The surface we are looking at belongs to an SRPBCC family protein, or possibly one domain of it. The patch our nanobody covers brings together strands, loops and a stretch of helix, with greasy and charged side chains close together.

Here is the target: MGDYRQSITVGVPPALLFSYLADVHNLPKYMPRLTSAEPSGGDKVDVTARIDPEDAPEQDVAGEAWIKVVEDGKSLEWGAAGPHDYHGKLHIGPGDTERNATLVVELHTERTEGDQVDRGLQETLSGIKQAAESR

And here is the starting nanobody: DVQLVESGGGVVQPGGSLRLSCVASGYTFMIPLMGWYRQAPGKEREKVAHIYRDGRTYYADSAKGRFTISRDESKNTVYLQMNSLRPEDTAAYYCRAALFSSTDDYWGQGTLVTVSS

Folding the sequences together gives this model.
């Protein structure tokens, strides 16, 4: 059981980073297993994923996620639907200049998965940084 | 970390049966895919079977008709029922769990299956 928090500096202004993350079509650009993401009404997002790309040619798995703007321009929440929901919070703030943003992820999990969770969060933040800076 | 603990391996004669179990612990989320792989001495690790959280299954040709994969969603447990075992099935059998948000899979330590006359 624990709370996890990681942060990274992203070389785009906070407003642009927020708009990038709020657009669910960008999810596959920084979530490696996702093959598609489409809004499906309200906060809901229909996703597909390829778990095993070399061995499962038509084996994409459908899932349902959600993303919600908590504070416009500043924070988002995201998660998966289901009885074992997994969710996180994204906070976007100023960097050291108006050209940079600070991106913070917070995650709560019911299990003791410390090292893997921290490593996964850092990989996700790095993926977001790379995708947003390359847009 | 997700920890995967396999059990149920052992020594059987050709034509025998074994049931392998794998319990995933340290994780409350539904695991999108769990499966079984095996590695015989001197060979590459190969897929035997996998099962998605929605119940769809896949079997390697060598397992079809003889092996059955199943999962108990309430316990994050996957099973491999192995019937009509052959000497060629002798290998270390490994459990795999794969998640949506990770490119790294979780693997168990393996359980040894020996089929000999």
């Amino acid at each position: 059981m624990g709370d996890y928090r990681q942060s990274i500096t992203v070389g785009v202004p906070p407003a642009l980073l927020f708009s990038y993350l709020a657009d669910v079509h960008n999810l596959p650009k920084y979530m490696p297993r996702l093959t598609s993401a489409e809004p499906s009404g309200g906060d809901k997002v229909d996703v597909t994923a390829r778990i095993d790309p070399e061995d499962a040619p038509e084996q994409d798995v459908a899932g349902e996620a959600w993303i919600k703007v908590v504070e416009d321009g500043k924070s988002l929440e995201w998660g998966a639907a289901g009885p074992h929901d997994y969710h996180g919070k994204l906070h976007i703030g100023p960097g050291d200049t108006e050209r940079n943003a600070t991106l913070v992820v917070e995650l709560h999990t019911e299990r003791t998965e410390g090292d893997q969770v921290d490593r996964g969060l850092q990989e996700t933040l790095s993926g977001i940084k790379q995708a947003a800076e390359s847009r | 970390d997700v920890q995967l603990v396999e059990s149920g391996g052992g020594v059987v004669q050709p034509g025998g049966s074994l049931r392998l179990s794998c319990v995933a612990s340290g994780y409350t989320f539904m695991i999108p895919l769990m499966g079984w792989y095996r590695q015989a001495p001197g060979k590459e690790r190969e897929k035997v079977a996998h099962i998605y959280r929605d119940g769809r299954t896949y079997y390697a040709d060598s397992a079809k008709g003889r092996f059955t994969i199943s999962r108990d969603e309430s316990k994050n447990t996957v099973y491999l029922q192995m019937n009509s075992l052959r000497p060629e099935d002798t290998a270390a059998y490994y459990c795999r769990a794969a998640l949506f948000s990770s490119t790294d899979d979780y693997w168990g330590q393996g359980t040894l299956v020996t089929v000999s006359s």

Numbering runs sequentially along each chain, with no antibody scheme. The structures are computed, and the effect of each change is inferred from those predictions rather than measured. Each candidate is built on the best design so far, which I call the parent.

We begin in the binder's CDR1 with F29→M, which, per the model, probably lowers affinity. The phenylalanine rests against target Y86, whereas the methionine version cannot be placed reliably. Losing ring-to-ring contact may be the cause, but we have no trustworthy structure to check.

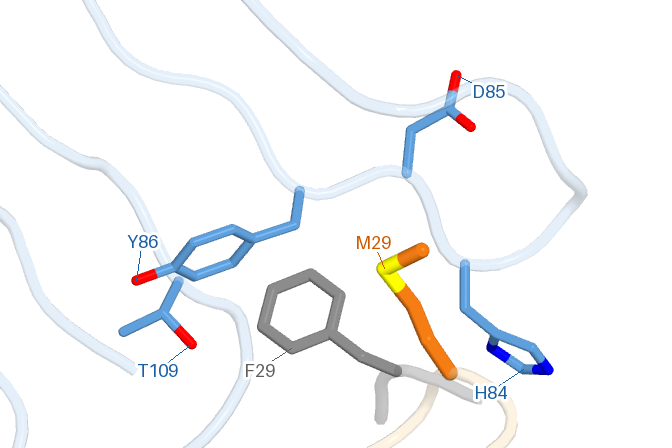
F29→M is overlaid on the parent's pose near target H84, Y86 and T109, with the old side chain gray, the new one orange and the target blue. In every panel, a dashed line is a polar contact in that particular model; the description keeps to bonds found in a majority of the models.

Next comes P32→V/R53→F/D54→N/S101→T, and predicted affinity goes sharply up. The old residues at most graze the target. Now binder V32 meets target I51, F53 lies across target V47, V61 and G63, N54 hydrogen-bonds to the backbone of target A62, and T101 sits against target M31.

The pose also shifts: binder R56 gives up its bond to the target's D60 backbone, while binder Y27 settles onto helix residues V117, G120 and L121. Better coverage of nonpolar surface is a plausible explanation, though no single change can claim the credit. This becomes the parent.

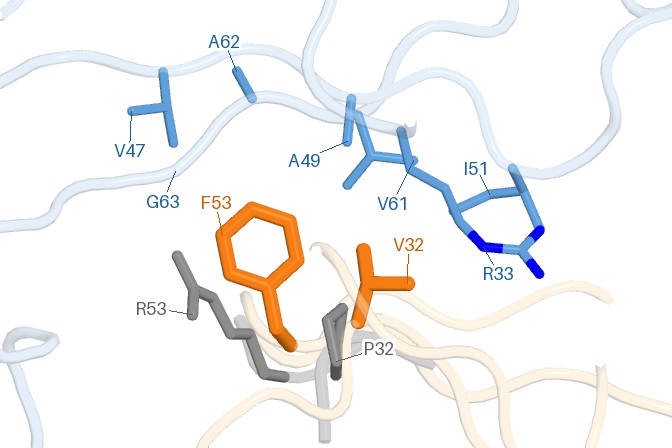
R53→F and P32→V are shown near target V47, I51, V61 and G63, with the old binder laid onto the new pose.

We try T101→D in CDR3, and modelled binding drops steeply. The aspartate still touches target M31 and even hydrogen-bonds to target T124, but binder Y27 loses its seat on the helix and moves toward target Y86 and R111. A charge may be poorly tolerated beside that methionine.

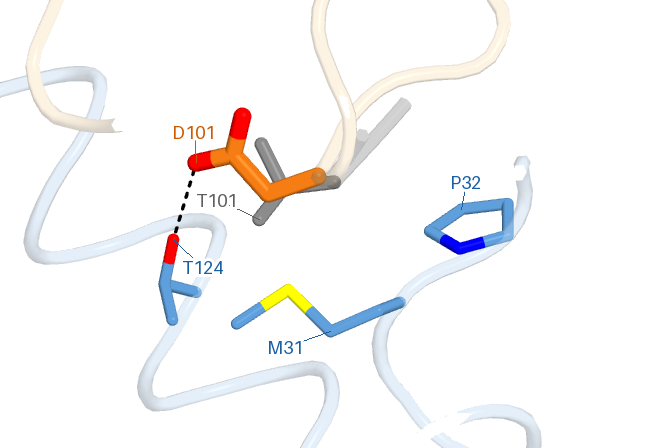
T101→D appears with target M31, P32 and T124.

Predicted binding by the Y27→R variant trails the parent's by a wide margin. The CDR1 tyrosine covers target V117, G120 and L121 and hydrogen-bonds to T124. Of these, arginine keeps only G120, adding a salt bridge to target E123. An exposed ion pair is apparently poor compensation for a well-seated ring.

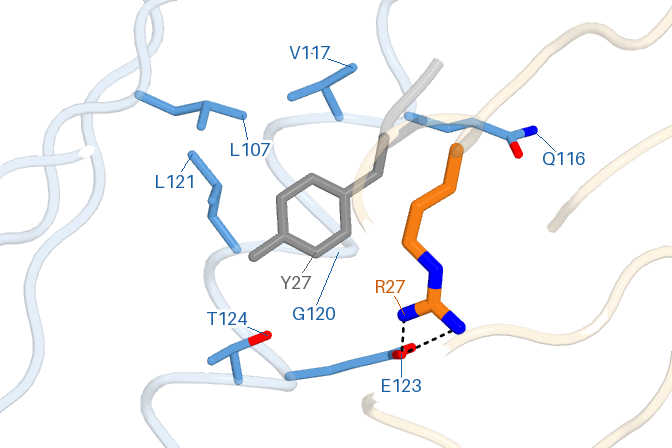
Y27→R is drawn beside target V117, G120, L121, E123 and T124.

According to the model, F53→D in CDR2 probably lowers affinity a great deal. The ring's contacts with target V47, V61 and G63 give way to a complex that cannot be placed with confidence. Presumably a small carboxylate, costly to strip of water, makes a poor cover for these valines.

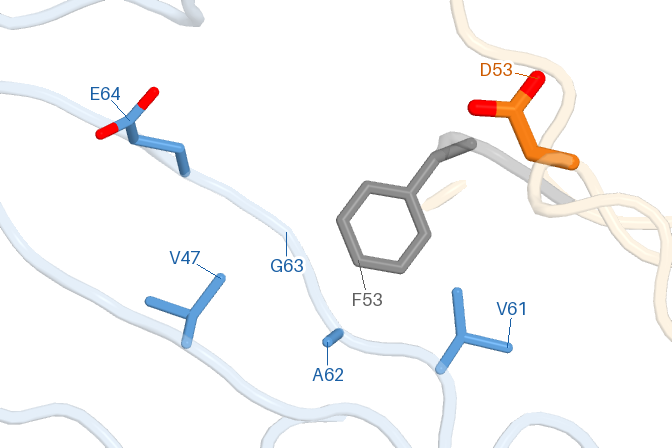
F53→D is shown with target V47, V61, G63 and E64.

For L33→I in CDR1, the prediction points sharply down. Both isomers touch target I51. Elsewhere, binder K47 gains a salt bridge to target D52, and binder E73 loses its backbone bond to target H84. Those contacts hardly explain so large a fall, though isoleucine's branch next to the backbone may fit awkwardly.

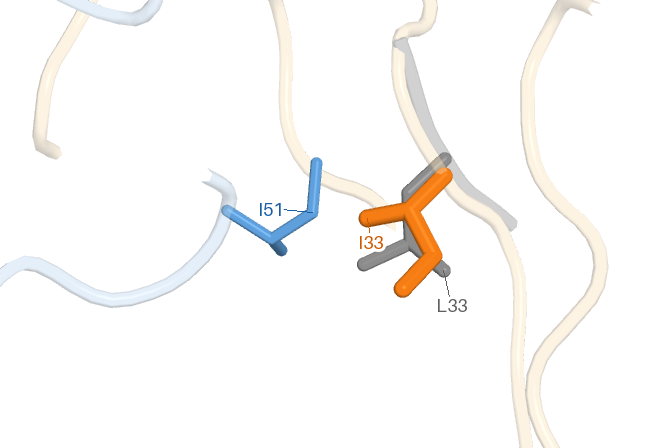
L33→I sits next to target I51.

We try G26→Y, also in CDR1, and binding drops, per the model. The glycine backbone hydrogen-bonds to target E113. Tyrosine loses that bond and only brushes target R111, G120 and E123, so its extra bulk seems to buy little.

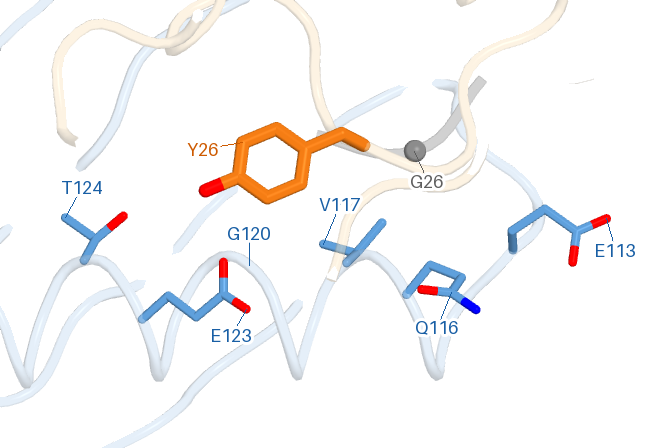
G26→Y is drawn with target E113, Q116, G120 and E123.

Computed binding by V32→F/F53→L/A98→Q/D105→Y falls far behind the parent's. In the parent, binder V32 and F53 cover the hydrophobic patch around target I51 and V61, while A98 leans on target R33 and D105 forms a salt bridge with it. The candidate has no dependable pose, and we cannot divide the blame among the changes.

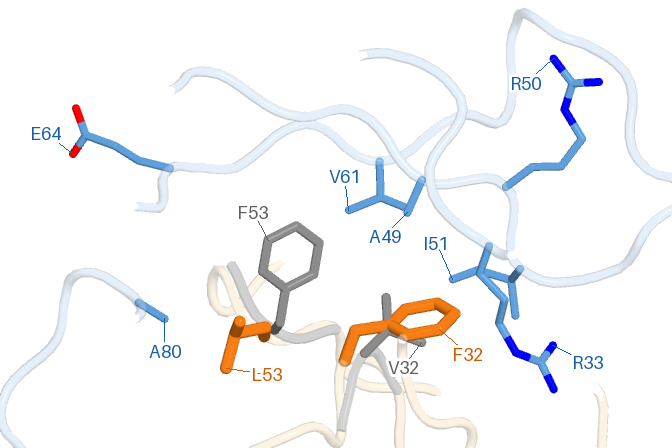
F53→L and V32→F are overlaid on the parent's pose near target A49, I51 and V61.

Now we return to F29→M, which on this parent probably boosts affinity, the model says. Phenylalanine touches target W78 and Y86, whereas methionine touches Y86 and L107. Notice that this very change hurt the starting design. The shifted pose may have created a setting that suits a flexible side chain. This candidate is the new parent.

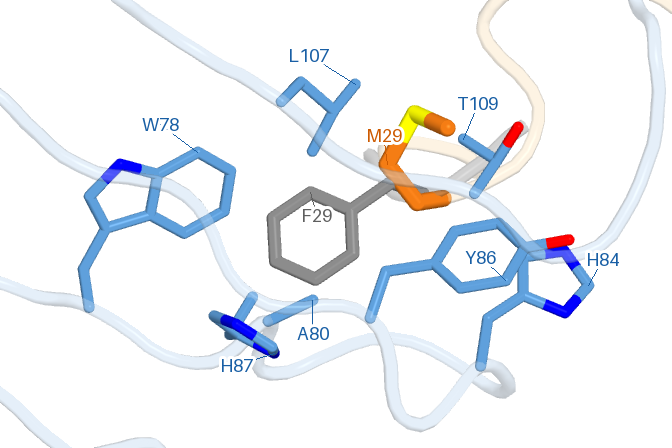
F29→M is shown among target W78, Y86 and L107.

With G26→S, predicted affinity is heavily down. The backbone bond to target E113 goes again, and serine merely skims target R111 and V117. The whole pose moves, with binder D1 and Y27 losing contact with target G120. Even a small side chain seems to disturb this loop.

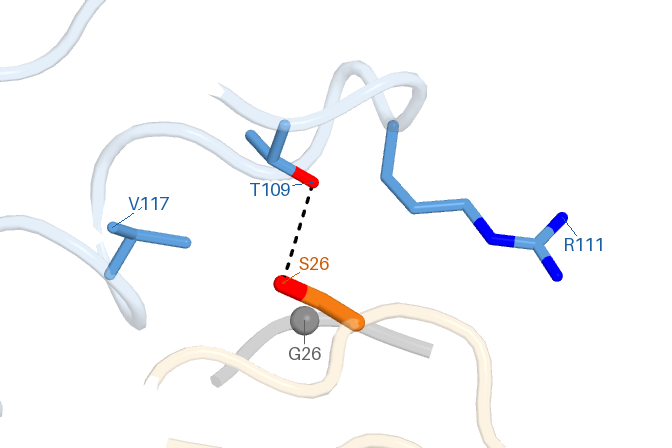
G26→S appears near target T109, R111 and V117, with the old binder laid onto the new pose.

We try Y27→F/R96→K/L99→V/D105→L, and modelled binding plunges. The changes remove the binder hydroxyl at position 27, where tyrosine bonds to target T124, and the carboxylate paired with target R33. They also alter binder R96, which pairs with target D52, and L99, whose backbone bonds to R33. No reliable pose emerges, so lost polar contacts are only a suspicion.

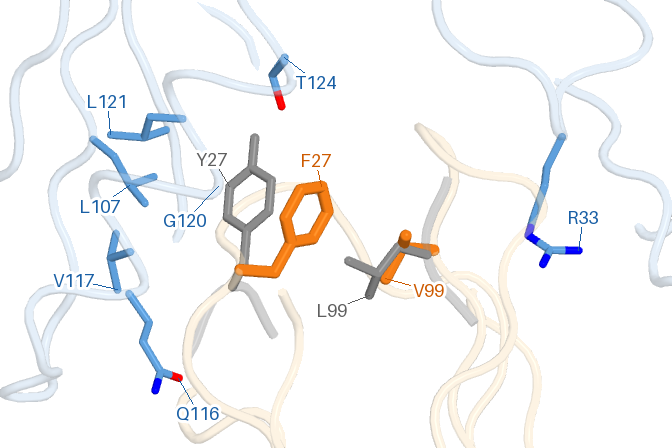
Y27→F and L99→V are drawn with target R33, V117, L121 and T124.

Predicted binding by the I31→L variant resembles the parent's. Neither side chain at this CDR1 position makes lasting contact with the target, which probably explains the indifference, although binder K75 does lose touch with target P83. We keep the parent.

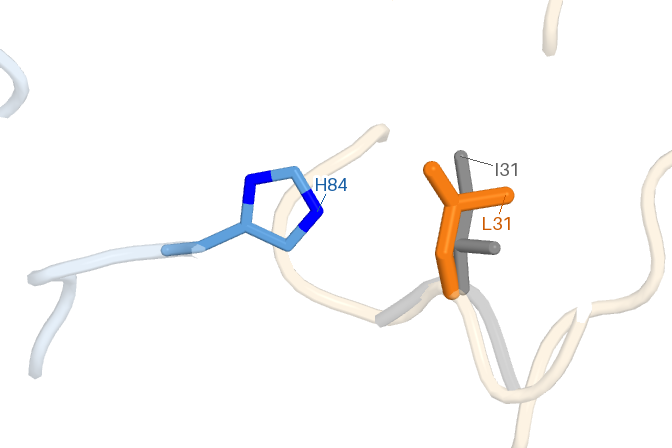
I31→L is shown with target H84.

Per the model, F53→L by itself probably weakens binding greatly. Phenylalanine spans target V47, V61, A62 and G63, while leucine only just reaches V61. Binder F100 gains contact with target A49, to little apparent avail. Taken with the aspartate result, this suggests the site needs a broad, flat hydrophobic face.

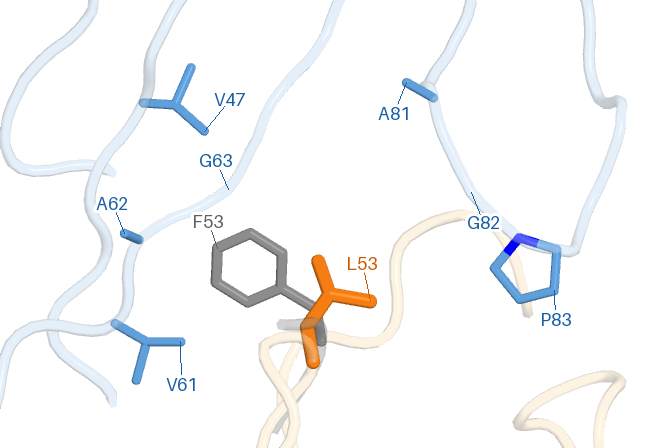
F53→L lies near target V47, V61, A62 and G63.

For L99→Y in CDR3, the affinity forecast is down. Both residues bond to target R33 through the backbone, so the local contact gives no explanation. Farther away, binder D1 lets go of target R119 and G120, hinting at an indirect effect.

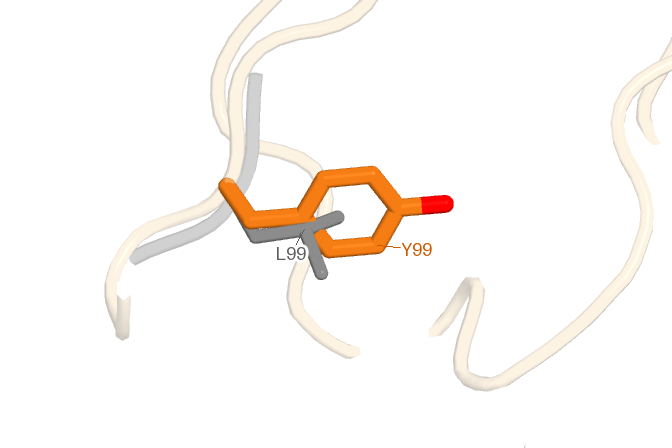
L99→Y is shown with no target residue close enough to draw.

We try G26→A, and binding drops sharply in the model. Alanine touches target Q116, but the backbone bond to target E113 disappears, as does the bond from binder Y27 to target T124. Tyrosine, serine and alanine all forfeit the E113 bond, so I suspect the loop needs a backbone shape that glycine adopts most easily.

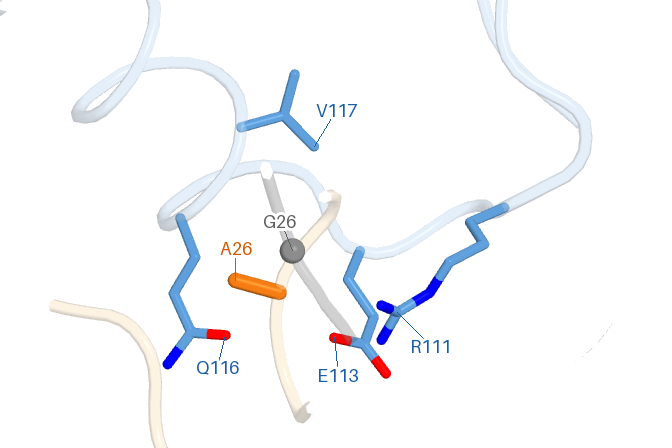
G26→A is drawn with target R111, E113, Q116 and V117.

Predicted binding by the L33→M variant surpasses the parent's. Methionine touches target I51 just as leucine does, and the differences lie elsewhere. Binder D1 gains a salt bridge to target R119 and the A24 backbone bonds to target R111, while binder F53 loses contact with target V61. A flexible, unbranched chain may let the binder settle in a way isoleucine does not. We carry this change forward.

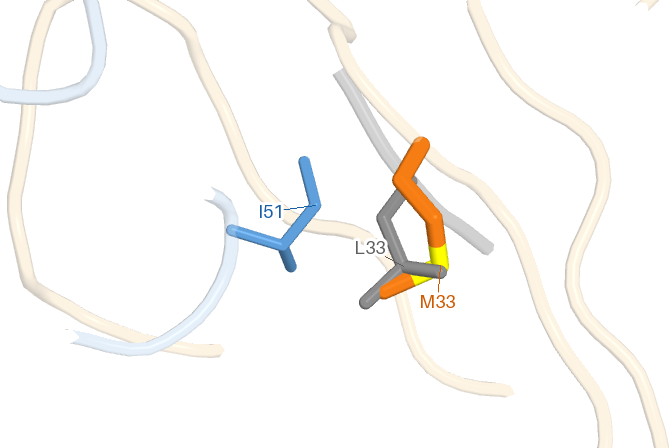
L33→M sits beside target I51.

That makes our best design the one carrying F29→M/P32→V/L33→M/R53→F/D54→N/S101→T. It has a confidently modelled interface and is predicted to bind far better than the start.

Here is its sequence: DVQLVESGGGVVQPGGSLRLSCVASGYTMMIVMMGWYRQAPGKEREKVAHIYFNGRTYYADSAKGRFTISRDESKNTVYLQMNSLRPEDTAAYYCRAALFTSTDDYWGQGTLVTVSS

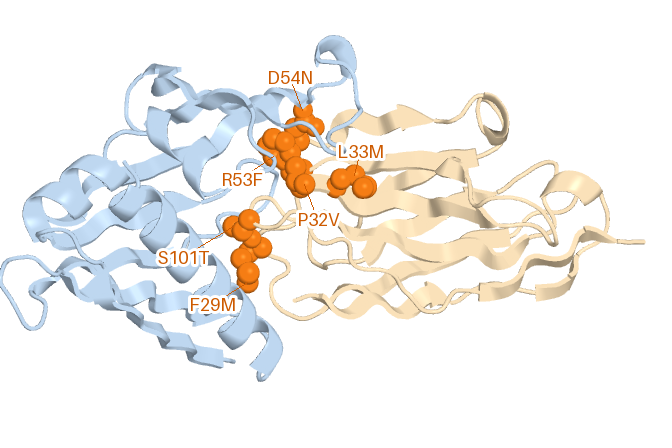
The whole final complex shows the target in pale blue and the binder in pale orange, with side chains that differ from the start as orange spheres.

So what does this target want? The predictions favor hydrophobic cover with the appropriate shape. That means phenylalanine at binder position 53 over target V47 and G63, and tyrosine at 27 against the helix, bonding to T124. In this pose they also favor methionine at 29 beside target Y86 and L107, and methionine at 33 against I51. Glycine belongs at 26, where its backbone reaches target E113.

Binder V32, N54 and T101 contribute contacts too, though they arrived as a group. Around target R33, the models retain a set of CDR3 backbone bonds and the salt bridge from binder D105, with binder R96 pairing with target D52 nearby. Neither charged binder residue was changed on its own.

The predictions argue against arginine at binder position 27, aspartate at 53 or 101, leucine at 53, isoleucine at 33, tyrosine at 99, and every replacement tried at 26. And as position 29 shows, a change they reject in one pose can be worth another look in a different one.